# Side-chain replacements in a minibinder against a PepSY domain-containing protein

The target was a PepSY domain-containing protein from Pseudomonadota.

Target sequence: MNRLTTAAVLLAALLGTNSAFAEDRCNVPVAEWQPSEALQQKLETEGWKIKRIKSDDGCYEVYAIDPRGDRVEAYFDPRSFKMIKQKIDD

Starting binder sequence: GNIESFNFRILPGKGVVEFILKDEKGDLYVVPIPIKEAKKALELIEEEALKEALEFGDEEFAEVVKKFFKENPEEVEKKREEVLKKLQ

Predicted complex (target, then binder):
């Protein structure tokens, strides 16, 4: 007699549910931000040459020369000072 | 943004005076001027801000610095005098 198997359901779940790449990484209320001067001091201690620190979209965006001598745009969490991402700007 | 503080620090080991502007959001704009040229600091700050704008594609940097200098001549002159006094 006929047996029906419904294996197709698993394929849709694998393709459509992962949104990790759309994650907002700097969602810190302004009241919880550390001062930009503290970020400047931390990065200068690490060998960065800071040109600008800008508040952008919930992050600190830093324009600088990094310790390797590369021109970079880097984004930092304003509470933890963890670097979120970095773009080397040639 | 509106600049709320304008300060400087002298870094002899690096041979510069750094001028530091901070706006109402806490954004920082750092302009290094060679110590041996510090008597011309006002004229050089705008040139250095233009270099930062071109180098990093940061068009706002030069406009912020230029606007502050144009709108606050007394504070700028006061800082110039403070720098010169400390470098004597």
């Amino acid at each position: 007699m006929n047996r029906l198997t419904t294996a197709a359901v698993l394929l849709a779940a694998l393709l459509g549910t992962n949104s990790a790449f759309a994650e907002d990484r700097c969602n810190v209320p302004v009241a919880e931000w550390q001062p930009s001067e503290a970020l400047q001091q931390k990065l200068e201690t690490e060998g960065w040459k800071i040109k600008r620190i800008k508040s952008d979209d919930g992050c600190y965006e830093v324009y600088a020369i990094d310790p390797r001598g590369d021109r970079v745009e880097a984004y930092f969490d304003p509470r933890s000072f963890k670097m979120i991402k970095q773009k080397i700007d040639d | 943004g509106n600049i709320e503080s304008f300060n400087f620090r002298i870094l002899p080991g690096k041979g510069v005076v750094e001028f530091i502007l901070k706006d109402e959001k806490g954004d920082l704009y750092v302009v290094p001027i060679p110590i041996k040229e510090a008597k011309k600091a006002l004229e050089l700050i705008e040139e250095e801000a233009l270099k930062e704008a071109l180098e990093f594609g940061d068009e706002e940097f030069a406009e912020v610095v230029k606007k502050f200098f144009k709108e606050n001549p007394e504070e700028v002159e006061k800082k110039r005098e403070e720098v010169l006094k400390k470098l004597q």

All structures and outcomes described here were predicted by a model rather than measured, and real binding may differ.

## D27L

The D27L candidate was less likely to bind, by the model, than the starting design, which remained the parent sequence. In the binder's third strand, D27 had rested against target K54 and S55 and formed hydrogen bonds to the backbone and side chain of S55. A leucine side chain cannot form such bonds, which may be why this candidate could not be placed reliably on the target.

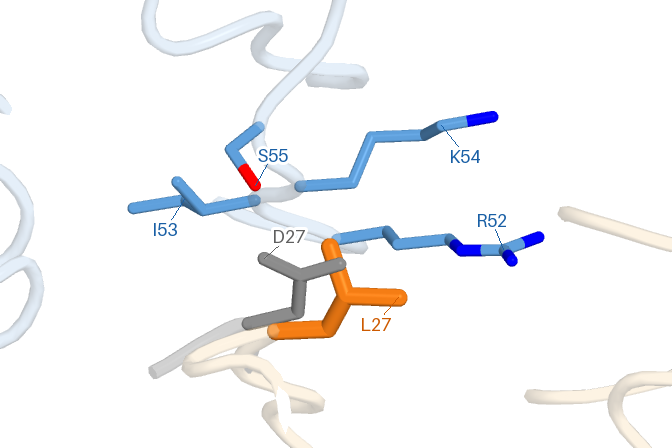
D27L beside target R52, I53, K54 and S55, with the old side chain in gray, the new one in orange and target residues in blue. The close-ups each come from a single predicted structure, whose polar contacts are dashed; the text goes by what most predictions agree on, which may be fewer bonds.

## D27W

D27W also lowered the predicted likelihood of binding, and the binder's position was uncertain. Tryptophan offers a broad surface for packing against target K54, but lacks the carboxylate oxygens with which aspartate can accept hydrogen bonds from target S55. Extra bulk apparently did not substitute for that polar fit.

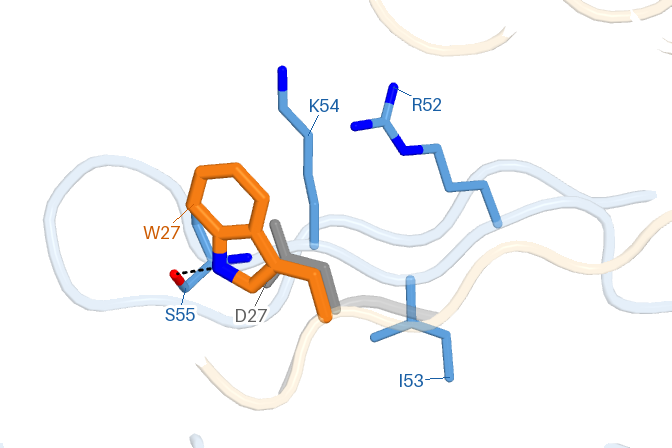
D27W shown with target residues R52 to S55.

## L28N

The model rated L28N less likely to bind than the parent sequence. Binder L28, in the third strand, had nestled among target S36, E37, Q40 and I53, while its backbone hydrogen-bonded to that of I53. No dependable complex emerged with asparagine, whose smaller, polar side chain probably filled this site between the target's helix and strand less well.

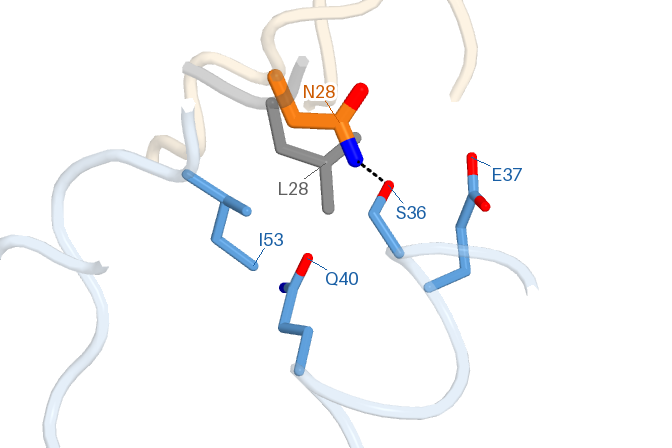
L28N among target S36, E37, Q40 and I53.

## F8Y/R80I

Together, F8Y and R80I made binding more likely in the prediction, and this candidate became the parent sequence. Neither position 8, in the binder's first strand, nor position 80, in its third helix, touched the target consistently before or after replacement. Elsewhere, binder D27 lost its packing against target S55 but kept its hydrogen bonds. The contacts did not explain the gain, and neither replacement was tested alone.

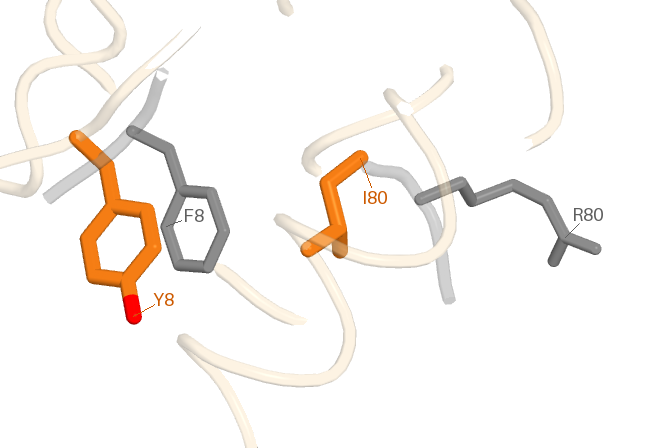
F8Y/R80I, with no target residue near enough to be drawn.

## E60F

With E60F, the candidate was far less likely to bind, according to the model. E60, in the binder's second helix, had formed a salt bridge with target R52. Phenylalanine removed the charge and introduced a bulky ring, and either change could have contributed to the failure to predict a well-defined complex.

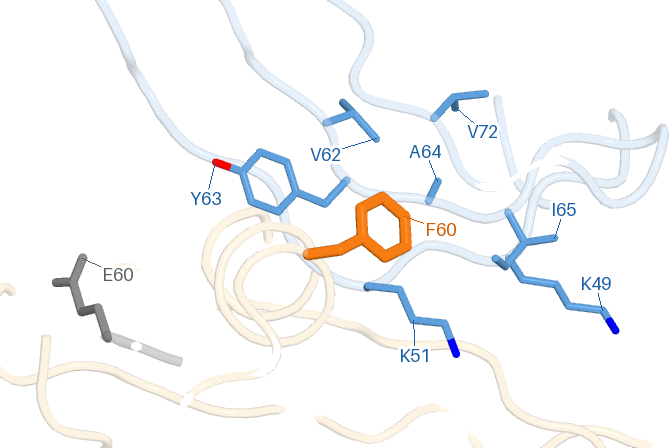
E60F laid onto the parent's pose, near target K49, K51, Y63, I65 and V72.

## D27N

D27N left the binder less likely to bind in the model, with no clear placement on the target. The parent's D27 had lain against target K54 and hydrogen-bonded to target S55. Asparagine is similar in size and can still form hydrogen bonds, but is neutral. Taken with the leucine and tryptophan results, this suggested that the charged carboxylate itself mattered beside the target's lysine.

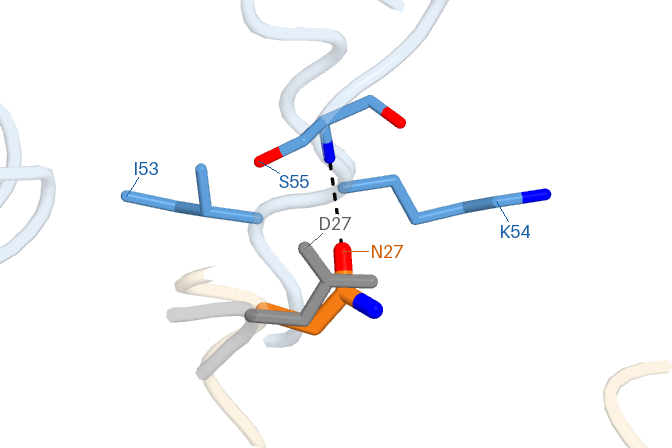
D27N next to target I53, K54 and S55.

## L28Q

The predicted chance of binding fell sharply with L28Q, and the arrangement of the complex was unresolved. Glutamine reaches farther than asparagine, yet it likewise put a polar amide where leucine had met target S36, E37, Q40 and I53. Both replacements pointed to a need for nonpolar packing at this binder position.

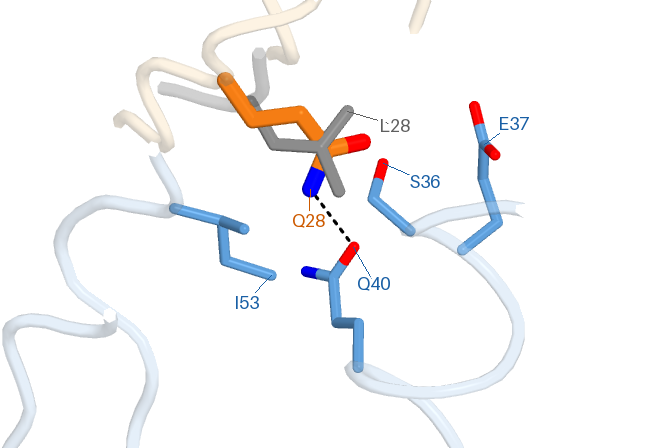
L28Q with target S36, E37, Q40 and I53.

## I20F

The I20F candidate was modelled as less likely to bind than the parent sequence. I20, in the binder's second strand, had only grazed target Q40, and phenylalanine made no persistent target contact. Binder D27 regained its packing against target S55, but binder L28 lost contact with target S36 and E37. The larger ring may therefore have acted indirectly, by disturbing how L28 was seated.

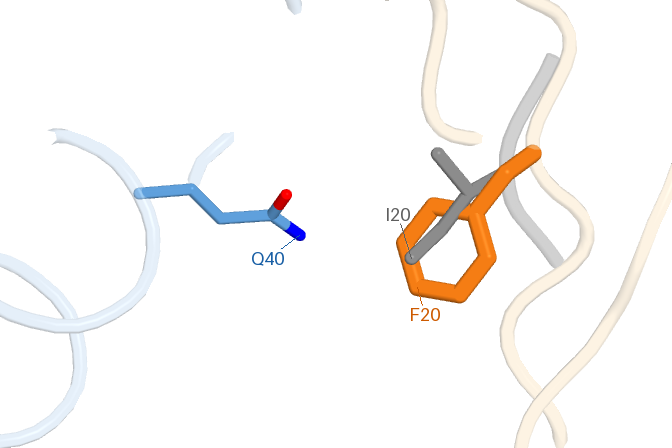
I20F near target Q40.

## F56L

F56L reduced the computed likelihood of binding. From the binder's first helix, F56 had pressed against target K51, Y63, A64 and R71. Leucine still reached K51 and Y63 but no longer A64 or R71, and binder D58 also lost its contact with target Y63. This patch, where long basic side chains accompany a tyrosine and an alanine, seemed better covered by a broad aromatic ring.

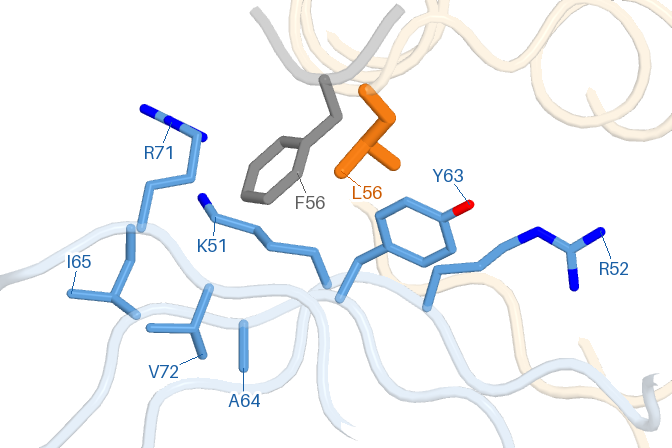
F56L at the target patch that includes K51, Y63, A64 and R71.

## K14I/D58R

The K14I/D58R candidate was much less likely to bind, by the model, and could not be positioned with confidence. Both replacements lay in binder loops. K14 had hydrogen-bonded to the backbone of target W48, while D58 had contacted target R52 and Y63 and formed a salt bridge with R52. Placing an arginine beside R52 was plausibly repulsive, but isoleucine also removed a hydrogen-bond donor, and the effects could not be separated.

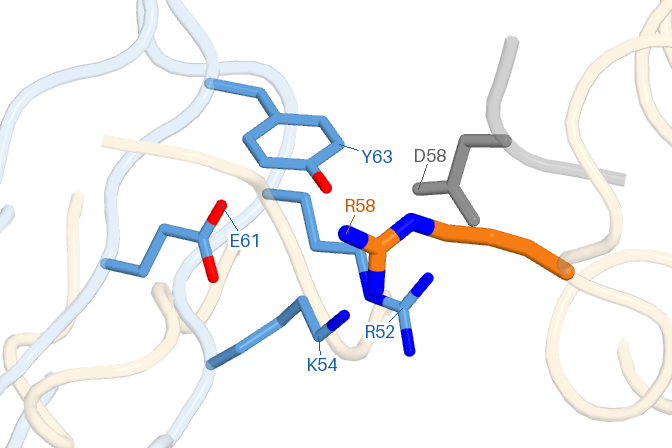
D58R laid onto the parent's pose, with target R52, K54, E61 and Y63.

## G26H

Binding was predicted to be less likely after G26H. The backbone of G26, at the start of the binder's third strand, had hydrogen-bonded to target S36, and the model found no reliable arrangement with histidine there. Glycine fits tight spaces and adopts backbone angles that are costly for other residues, and either property may have been needed.

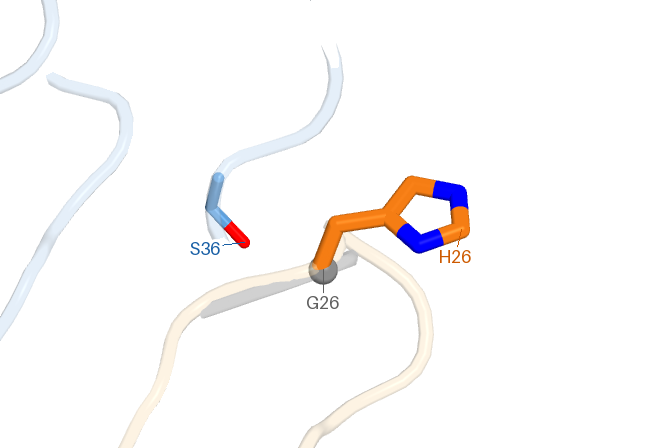
G26H beside target S36.

## E60G

E60G gave a candidate that the model considered less likely to bind, with an uncertain orientation on the target. Glycine removed the side chain that had paired with target R52 and may also have loosened the binder's second helix. Since both a large and a minimal replacement fared worse than glutamate, loss of the salt bridge was the simplest shared explanation.

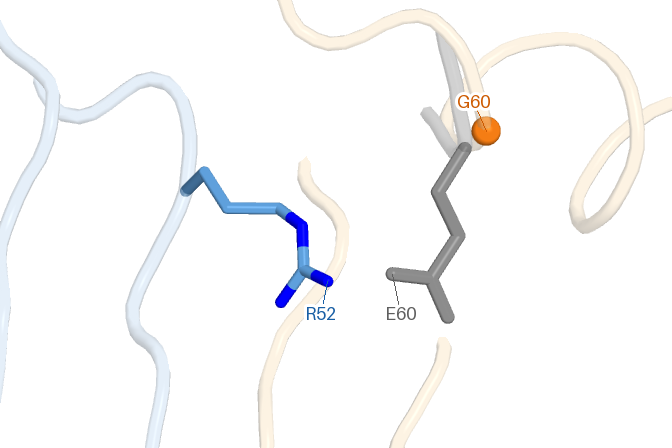
E60G shown with target R52.

## V30D

V30D made predicted binding far less likely. V30, in the binder's third strand, had sat against target I50 and K51, with a backbone-to-backbone hydrogen bond to K51. Aspartate yielded no trustworthy complex despite the nearby lysine. Its charge is costly to bury against isoleucine and it is a poor strand former, so it may have upset both the packing and the strand pairing.

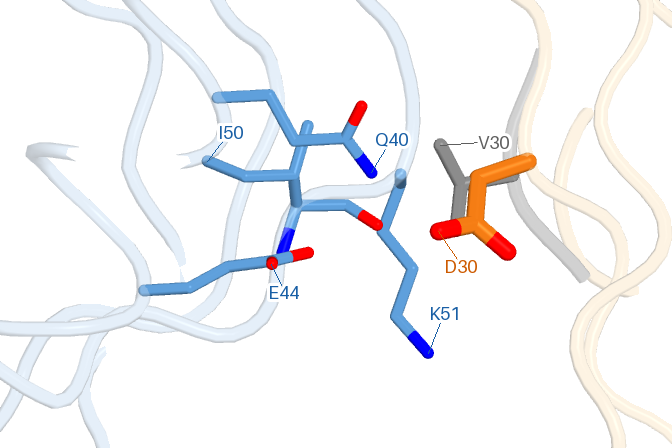
V30D near target Q40, E44, I50 and K51.

## F56W

The F56W candidate was about as likely to bind as the parent sequence, by the model, and was not carried forward. Tryptophan preserved phenylalanine's contacts with target K51, Y63, A64 and R71. Set against the loss with leucine, this suggested that an aromatic face suited the patch, although a larger one brought no evident benefit.

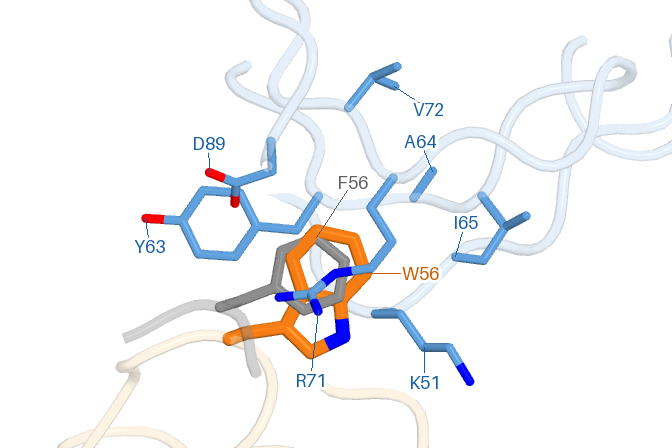
F56W with target residues including K51, Y63, A64 and R71.

## K14R

K14R raised the modelled likelihood of binding and joined F8Y/R80I in the parent sequence. Lysine in this binder loop had hydrogen-bonded to the backbone of target W48, whereas arginine lay against target K49. The replacement kept the positive charge, and its longer reach and flat guanidinium group may have fitted this part of the target better.

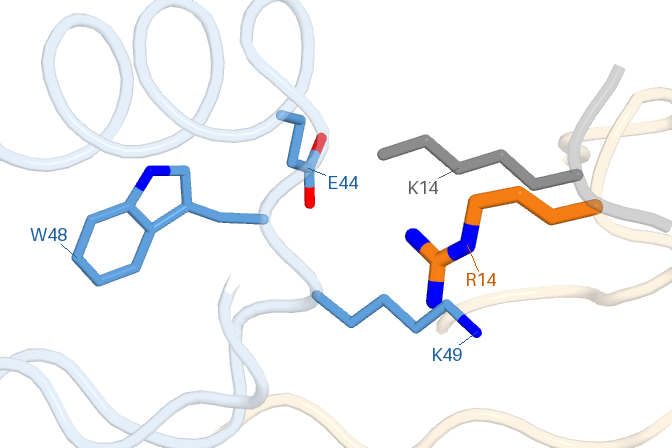
K14R beside target E44, W48 and K49.

## E52G

With E52G, the binder was far more likely to bind, according to the model, and the replacement was added to the parent sequence. E52, in the binder's first helix, had leaned on target K51 and formed a salt bridge with it, while glycine made no lasting target contact. These contacts did not account for the gain, particularly as glycine usually destabilizes helices. One possibility was that removing the side chain relieved crowding around target K51, which also met binder V30 and F56.

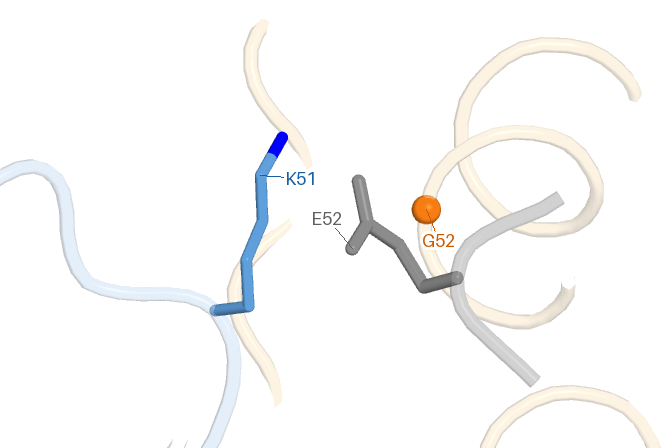
E52G next to target K51.

## I20A/F61Q

The model judged I20A/F61Q much less likely to bind than the parent sequence. Alanine at binder position 20 gave up a marginal contact with target Q40. In the binder's second helix, F61 had rested against target R52, and glutamine kept that contact while adding a hydrogen bond. The new bond may have been a poor exchange for an aromatic ring beside arginine, or losing hydrophobic side chains may have weakened the binder's core. Neither replacement could be assigned the loss alone.

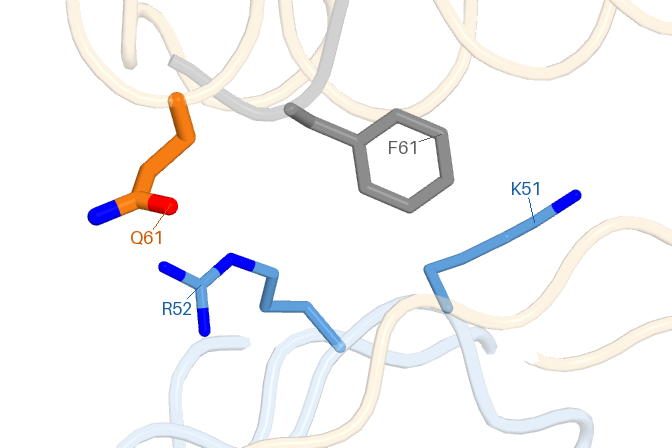
F61Q with target K51 and R52.

## E55Y

E55Y caused a large drop in the predicted likelihood of binding. E55, in the binder's first helix, had contacted target R71 and hydrogen-bonded to it through the binder backbone. Tyrosine retained these interactions and reached target I65, while binder D27 and D58 gained packing against target S55 and R52, respectively. The added contacts left the outcome unexplained, although the loss of negative charge near target R71 may have outweighed them.

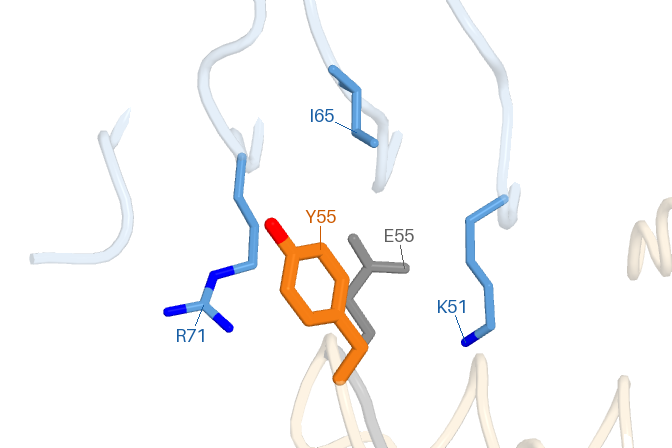
E55Y near target K51, I65 and R71.

## D27F

The D27F candidate was far less likely to bind, by the model, and had no well-determined position on the target. Phenylalanine removed the charge beside target K54 and could not reproduce aspartate's hydrogen bonds to target S55. As with leucine, tryptophan and asparagine, the result was consistent with a preference for a small acidic side chain.

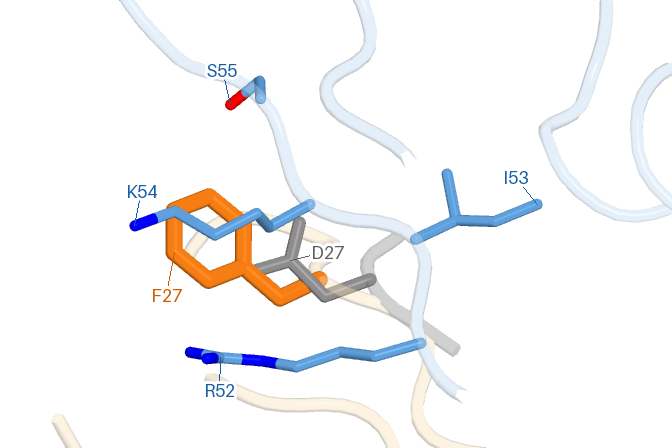
D27F alongside target R52, I53, K54 and S55.

## F8Y/K14R/E52G/R80I

The best design overall carried F8Y/K14R/E52G/R80I. It was predicted to be far more likely to bind than the starting design, and its interface was modelled with confidence.

Final binder sequence: GNIESFNYRILPGRGVVEFILKDEKGDLYVVPIPIKEAKKALELIEEEALKGALEFGDEEFAEVVKKFFKENPEEVEKKIEEVLKKLQ

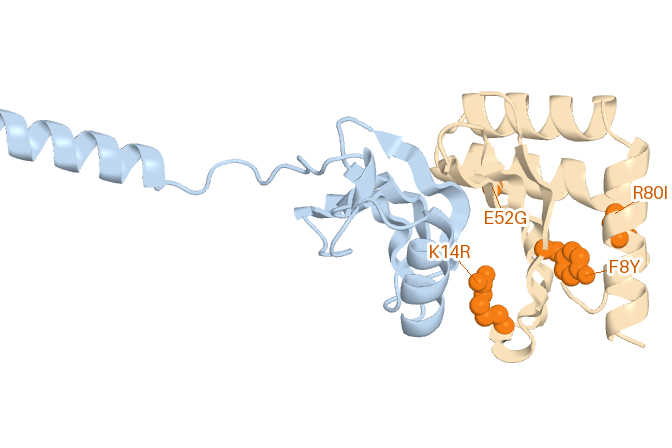
The final complex, with the target in pale blue, the binder in pale orange and the F8Y/K14R/E52G/R80I replacements as orange spheres.

The predictions favored a binder strand paired with the target's backbone at K51 and I53. Along that binder strand, they preferred glycine at 26, aspartate at 27 for target K54 and S55, and nonpolar leucine and valine at 28 and 30. They also favored an aromatic residue at binder position 56, either phenylalanine or tryptophan, against target K51, Y63, A64 and R71.

The preferred charges largely complemented those of the target. Binder D58 and E60 formed salt bridges with target R52, which also met binder F61, and binder E55 lay against target R71. Of these binder positions, 58 and 61 were changed only alongside others, so their requirements were less certain. On the target's acidic helix, E44 paired with binder R9 and R14 in the final complex, and E37 with binder K22. Binder position 52 was the exception, where glycine was strongly preferred to a salt-bridging glutamate, while F8Y/R80I helped as a pair without steady target contact.

The predictions disfavored replacing the acids at binder positions 27, 55 and 60, placing polar side chains at 28 or 30, adding bulk at 20 or 26, and exchanging the ring at 56 for leucine. Overall, they favored keeping the strand pairing, the aromatic packing and the acids beside the target's arginines over simply adding contacts.